Target: endoribonuclease VapD 1 from Riemerella anatipestifer.

Target sequence: MVISDLEKYYGKPYNNAYYEISNILQEFGFFRTQGSVYLNNNSDMANLMEAIQTLSEVEWFANSVRDIRGFRVEDWSNFTKLVKRKATN

Starting minibinder: SDELEELMRNTVFIFADLKGDPAAYKELFGEPLDGEFDEERDRKLREIVIEILKRQLAEERRRREAAAAASQ

The two are predicted to dock like this:
């Protein structure tokens, strides 16, 4: 009667999951590099947000994702300086 | 370098960890996911992305040098 959403949405067709993610993200200019990392070397945060929102509308993805991050690489560098100041070094 | 910094300014990335694929996470981080946000995990992810960008720049430089040599 109750079926785990995890098994229903990604257990059987999950071998194509990365291709489907890549195909969706490719329309926003992203390409897959290593594992679950996708890059766009010439984009902005608005495009990033649209890509993430499109992924969130895909039901099997929304039920299968554990963690999703999206940043501009330089902005993440700025947070690195803050983290270093708090660390014991 | 100025090229790396410009690439970092123009590059956005997505990291999407799927519950059913512990191997992809382990490939990136060398250890299984523990399920908690971690400053060290984010730092390592950033370092991985920067290395990818450095590799892209090295490949682009090789293409430019080959093109210049062919035009001589």
């Amino acid at each position: 009667m109750v079926i785990s959403d995890l098994e229903k949405y990604y257990g059987k067709p999950y071998n194509n999951a990365y291709y489907e993610i890549s195909n969706i993200l490719q329309e926003f200019g992203f390409f897959r590099t290593q594992g679950s990392v996708y890059l766009n070397n010439n984009s902005d945060m608005a495009n990033l947000m649209e890509a993430i929102q499109t992924l969130s509308e895909v039901e099997w993805f929304a039920n299968s994702v554990r963690d999703i991050r999206g940043f501009r690489v330089e902005d993440w560098s700025n947070f690195t300086k803050l983290v270093k100041r708090k660390a014991t070094n | 370098s100025d090229e790396l910094e410009e690439l970092m300014r123009n590059t956005v990335f997505i990291f999407a960890d799927l519950k059913g694929d512990p191997a992809a996470y382990k490939e990136l981080f060398g250890e299984p996911l523990d399920g908690e946000f971690d400053e060290e995990r984010d730092r390592k992810l950033r370092e991985i992305v920067i290395e990818i960008l450095k590799r892209q720049l090295a490949e682009e430089r090789r293409r430019r040098e080959a093109a210049a040599a062919a035009s001589q």

All structures and outcomes here are model predictions, not experimental results.

Candidate 1. Entry note: the A16→I, D17→L, R41→V variant is predicted to bind slightly more tightly than the starting design. On the binder's strand, A16 touches target F61, while I16 also reaches I21, Y38 and I68. L17 keeps its backbone hydrogen bonds and shifts its packing from target D67 to R66. Position 41, in helix 3, makes no lasting contact either way. Fuller hydrophobic packing may help, though no edit is isolated. This becomes the current lead.

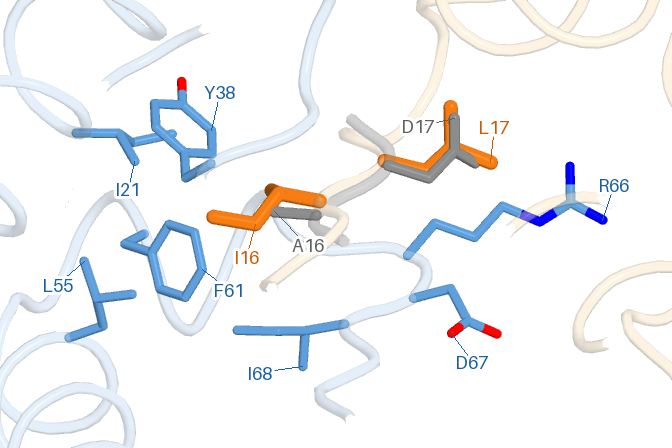
A16→I and D17→L, old side chains gray and new ones orange, with target I21, Y38, F61, R66 and I68 in blue. Here and below, any dashes link polar atoms that lie close in one sampled model; the text counts only contacts that most of the models share.

Candidate 2. The V12→S, I16→L, L17→G variant is predicted to bind worse than the current lead. L16 keeps the same partners, but S12 gives up valine's packing against target F30, L48 and their neighbors, and G17 has no side chain to lay against target R66. Lost packing along the strand is the likely cost. The edits are dropped.

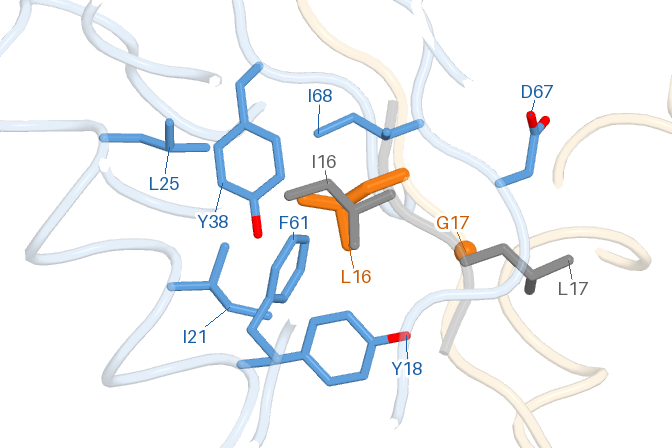
I16→L and L17→G with target I21, Y38, F61, D67 and I68.

Candidate 3. With K19→P, F37→W and D42→Q, predicted affinity seems slightly lower, so the lead stays. In the loop after the strand, proline lacks a backbone NH and loses K19's hydrogen bonds to target N63 and S64. Q42 forfeits a salt bridge to target R69, while W37 trades target D67 for F71. Either polar loss could be responsible.

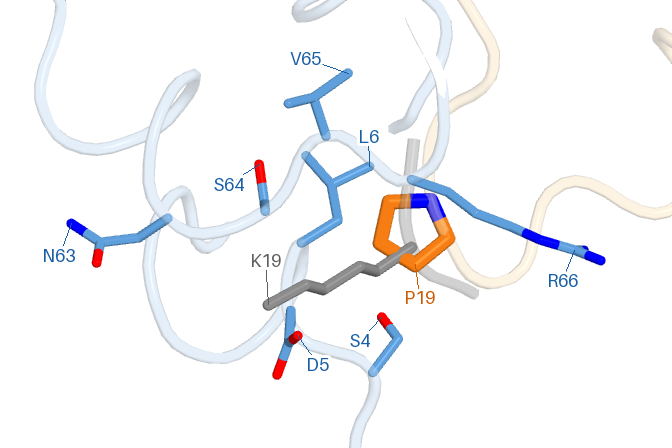
K19→P with target D5, L6, N63, S64 and V65.

Candidate 4. The modelled interface for L17→F, K19→P, A24→H is likely worse than the current lead's. F17 adds packing against target D67, and H24, in helix 2, hydrogen-bonds to the backbone of target S36. Proline again removes the bonds to target N63 and S64, which may outweigh those additions. None is kept.

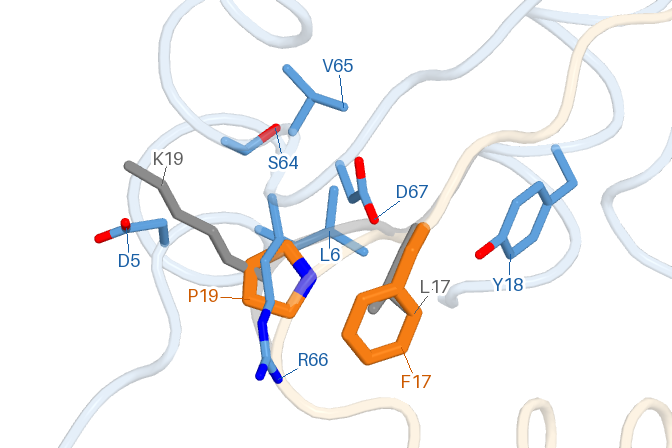
K19→P and L17→F with target D5, L6, S64, R66 and D67.

Candidate 5. The computed interaction of the R9→E, T11→L, V12→G variant loses a great deal of strength. In the current lead, R9 rests against target E74, T11 hydrogen-bonds to target N41, and V12 sits against target F30 and L48. The variant cannot be placed reliably, so its contacts are unknown. The stretch entering the strand may be an anchor, and it stays unchanged.

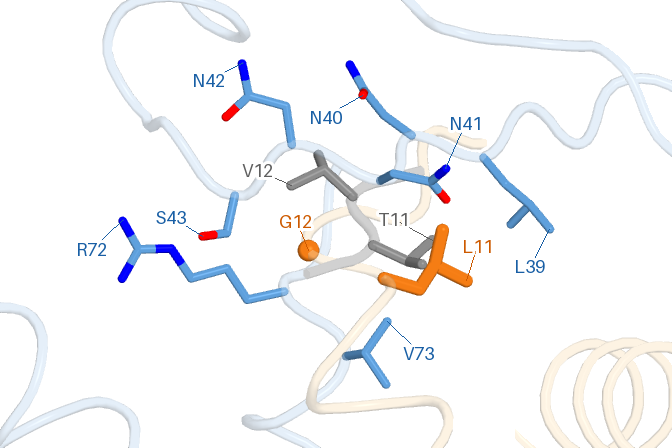
V12→G and T11→L with target N40, N41, S43, R72 and V73.

Candidate 6. Entry note: the M8→K, F13→A, F37→W variant is predicted to bind more tightly than the current lead. K8 in helix 1 and W37 in a loop retain their predecessors' partners. A13 loses target L39 but holds its backbone bond to F71, which binder L45 now also touches. A smaller residue may let helix 3 approach, but the contacts do not settle the cause. All three edits carry forward.

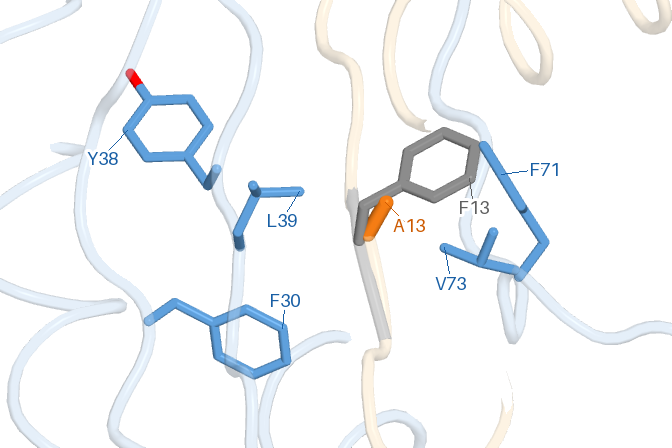
F13→A with target L39, F71 and V73.

Candidate 7. The I16→V variant is expected to bind about as well as the current lead. Valine still touches target I21, F61 and I68 and keeps the backbone bonds to S36, so one carbon fewer apparently matters little. I16 stays.

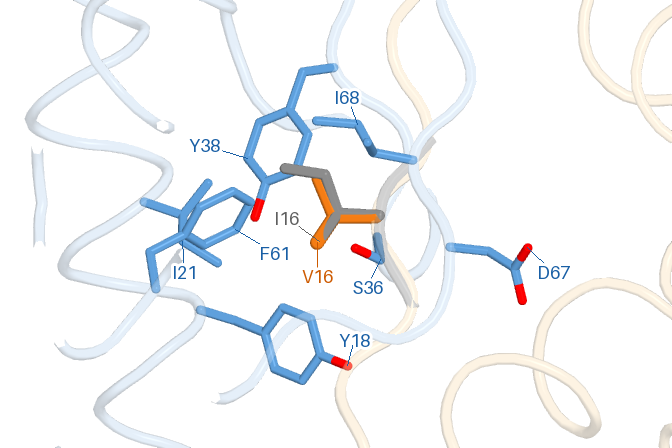
I16→V with target I21, S36, F61 and I68.

Candidate 8. Seemingly, F15→Q leaves predicted affinity the same. Phenylalanine's packing against target S36 gives way to a hydrogen bond with it and a contact with V37. The backbone pairing with target R69 persists and may matter more than the ring. The edit is not kept.

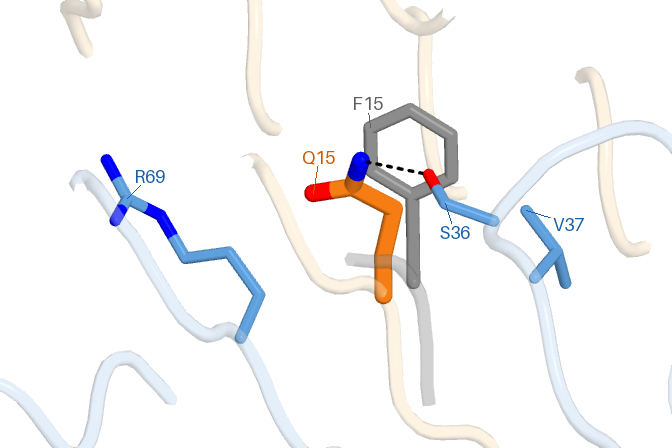
F15→Q with target S36, V37 and R69.

Candidate 9. The modelled interface for I52→M is likely equal to the current lead's. From helix 3, methionine keeps target T33 and Q34 and extends to V37 and L39. The wider reach brings no evident benefit, perhaps because a flexible chain costs more to order. The binder keeps I52.

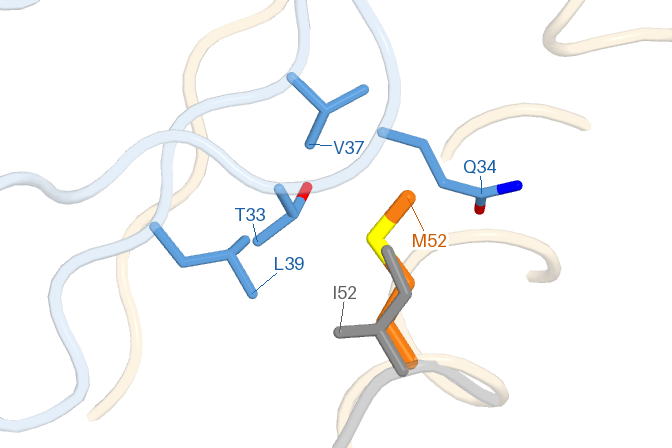
I52→M with target T33, Q34, V37 and L39.

Candidate 10. With F15→Y, K19→P and I52→L, the computed interaction loses strength. Y15 adds target V37, L52 exchanges target T33 and Q34 for L39, and P19 loses the bonds to target N63 and S64. Proline is a recurring suspect, though always accompanied by other edits. The lead is unchanged.

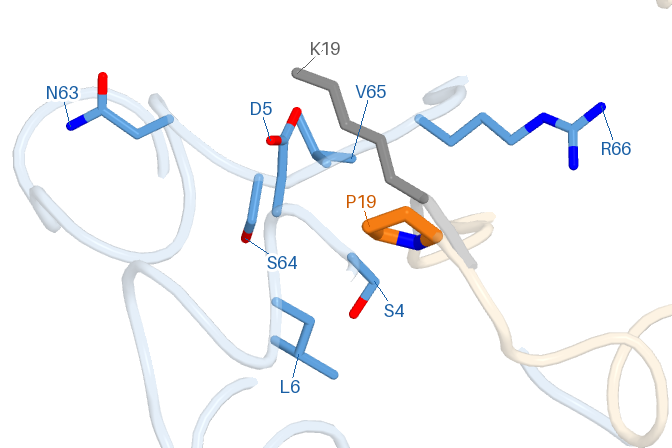
K19→P with target D5, L6, N63, S64 and R66.

Candidate 11. Entry note: the L18→W variant is predicted to bind about as tightly as the current lead. At the strand's end, tryptophan retains leucine's packing partners and adds target W60. Meanwhile binder I16 loses target I21, and binder D21 loses its hydrogen bond to target Y18, possibly cancelling the gain. L18 stays.

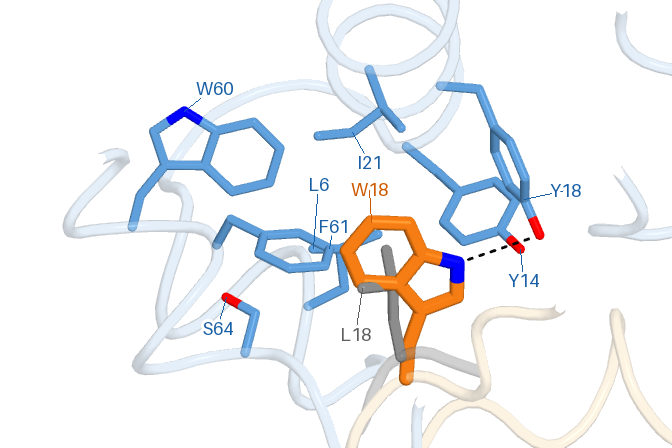
L18→W with target Y18, I21, W60 and F61.

Candidate 12. The I16→Y variant is predicted to bind the target better. Tyrosine keeps target I21, F61 and I68 and adds packing against Y18, S36 and Y38, although the backbone bonds to S36 disappear. The large ring probably fills this aromatic, hydrophobic pocket more completely than isoleucine or valine. Y16 joins the current lead.

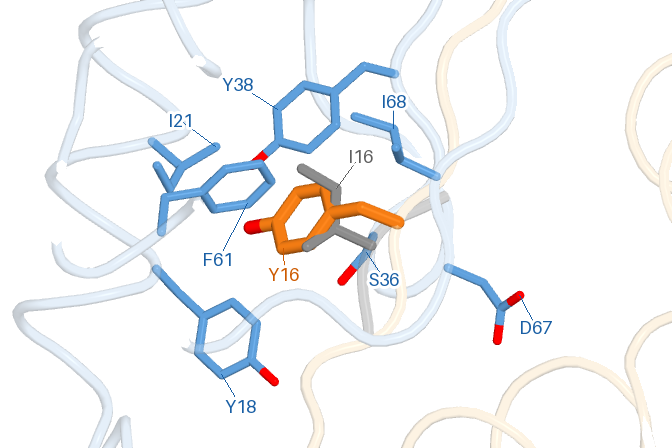
I16→Y with target Y18, I21, S36, Y38, F61 and I68.

Candidate 13. For L33→E, E47→M and I48→S, predicted affinity appears unchanged. Loop residue L33 only grazes target R66, whereas E33 forms a salt bridge with it, perhaps offset by the cost of shedding water. Positions 47 and 48 in helix 3 make no lasting contact before or after. The edits are set aside.

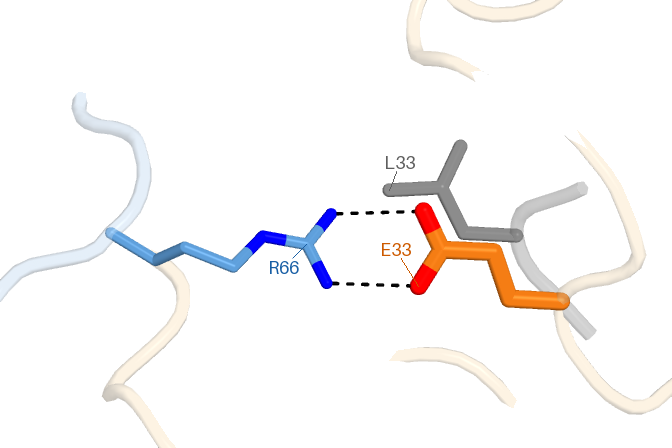
L33→E with target R66.

Candidate 14. The modelled interface for L7→G is likely on a par with the current lead's. Glycine removes a helix 1 contact with target N41, and binder N10 loses its backbone bonds to target N42 and S43. These contacts seem dispensable, or are compensated along the strand. L7 remains.

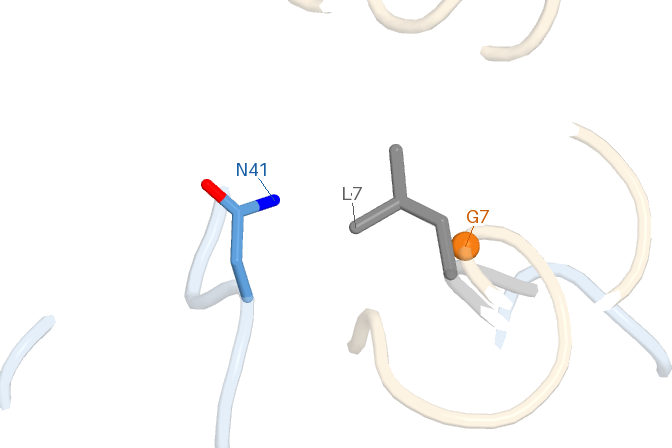
L7→G with target N41.

Candidate 15. The computed interaction of the R43→L variant keeps the current lead's strength. In helix 3, arginine has no stable partner and leucine only brushes target W76, suggesting a peripheral position. R43 is retained.

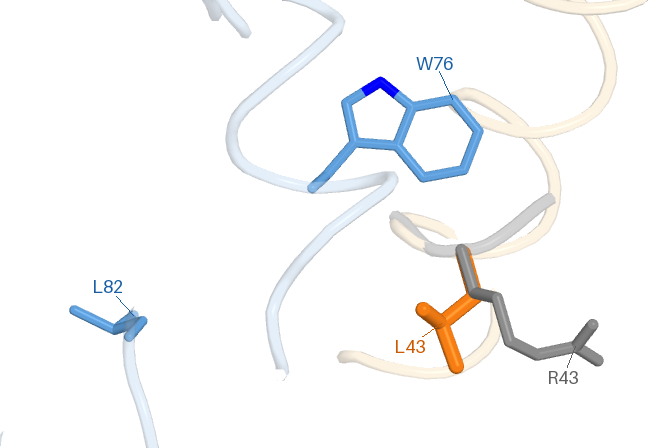
R43→L with target W76 and L82.

Candidate 16. Entry note: the F15→S, D42→Q, I52→H variant is predicted to bind less tightly than the current lead. S15 loses packing against target S36, and H52 loses target Q34. Q42 touches target F71 but, being neutral, cannot keep the salt bridge to R69. Any of these losses could contribute, and the edits are dropped.

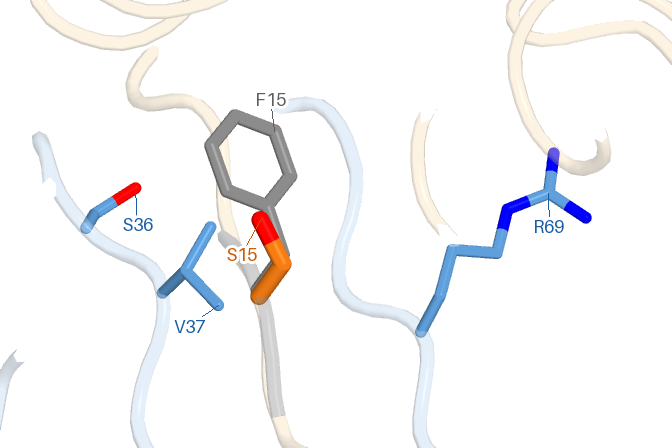
F15→S with target S36, V37 and R69.

Candidate 17. The E39→Y, D42→P, Q56→I variant is expected to bind worse. Position 39 remains without a stable partner. P42 loses the salt bridge to target R69 and may distort helix 3, while I56 swaps a hydrogen bond to target N41 for contact with F31. The helix's polar links plausibly matter, and the lead keeps them.

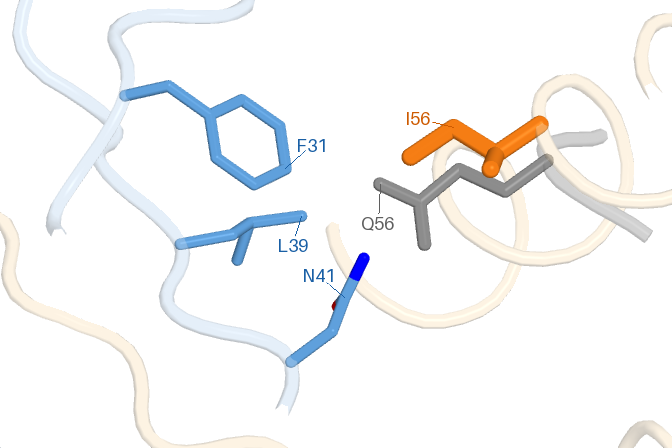
Q56→I with target F31, L39 and N41.

Candidate 18. Seemingly, R46→L lowers predicted affinity. Arginine in helix 3 only skims target F71 and W76, whereas leucine settles against F71. The contacts do not explain the decline. R46 stays.

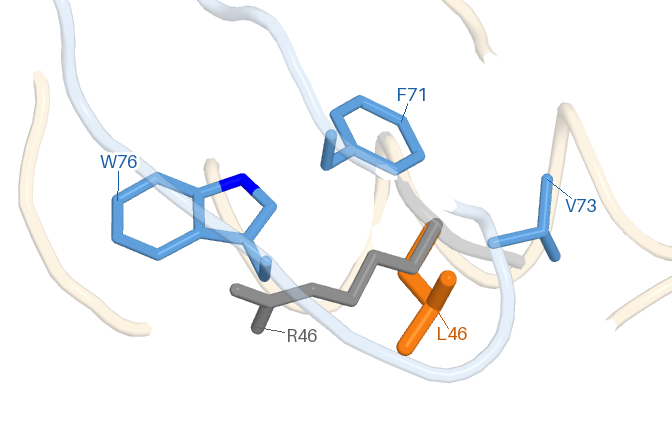
R46→L with target F71, V73 and W76.

Candidate 19. With F15→R, K19→Q and R55→N, the computed interaction is far weaker than the current lead's. R15 gains a salt bridge to target D67 but brings positive charge close to R69. Q19 loses the hydrogen bond to target N63, and N55 loses the one from helix 3 to target Q34. Repulsion and missing bonds may add up. None is kept.

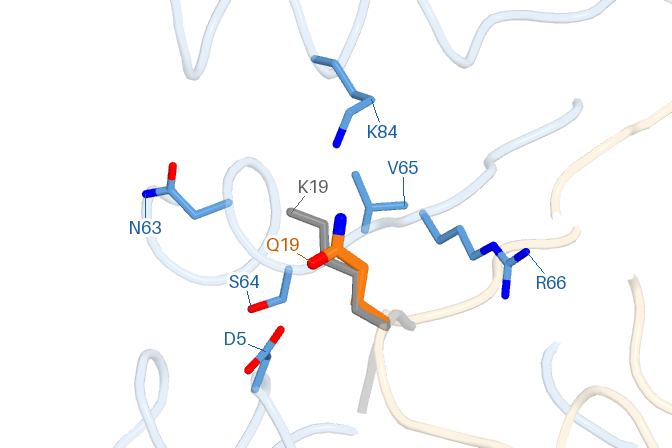
K19→Q with target N63, S64, V65 and R66.

The best design overall is candidate 12, predicted to bind far better than the start and with a confidently modelled interface. It carries M8→K, F13→A, A16→Y, D17→L, F37→W and R41→V.

Final sequence: SDELEELKRNTVAIFYLLKGDPAAYKELFGEPLDGEWDEEVDRKLREIVIEILKRQLAEERRRREAAAAASQ

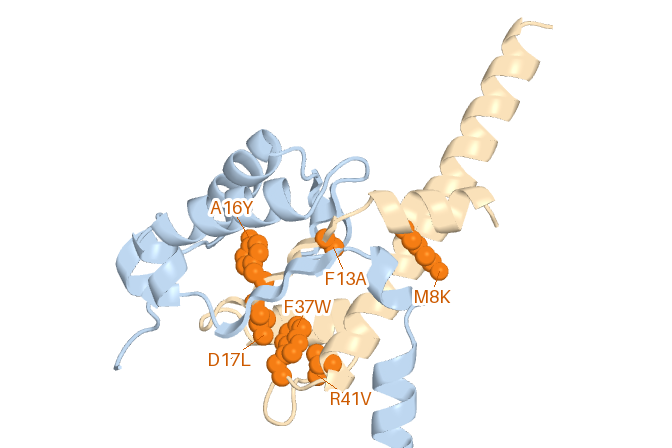
The final complex, target pale blue and binder pale orange, with side chains that differ from the start as orange spheres.

The predictions favor a binder whose residues 11 to 19 pair backbone to backbone with the target, along Y38 to N40 on one side and S64 to V73 on the other. The clearest side-chain preference is tyrosine at binder position 16, facing target Y18, I21, Y38, F61 and I68. The favored design also sets hydrophobic V12 and I14 against target F30. Alanine suffices at 13, glutamine is tolerated at 15, and extra bulk at 18 brings no gain.

Around the strand, the predictions favor keeping R46 and, on the evidence of combined edits, the polar links from binder T11 and Q56 to target N41, K19 to target N63 and S64, D42 to target R69, and R55 to target Q34. They disfavor leucine at 46 and, less certainly, serine or glycine at 12, arginine at 15, proline at 19 and loss of the negative charge at 42.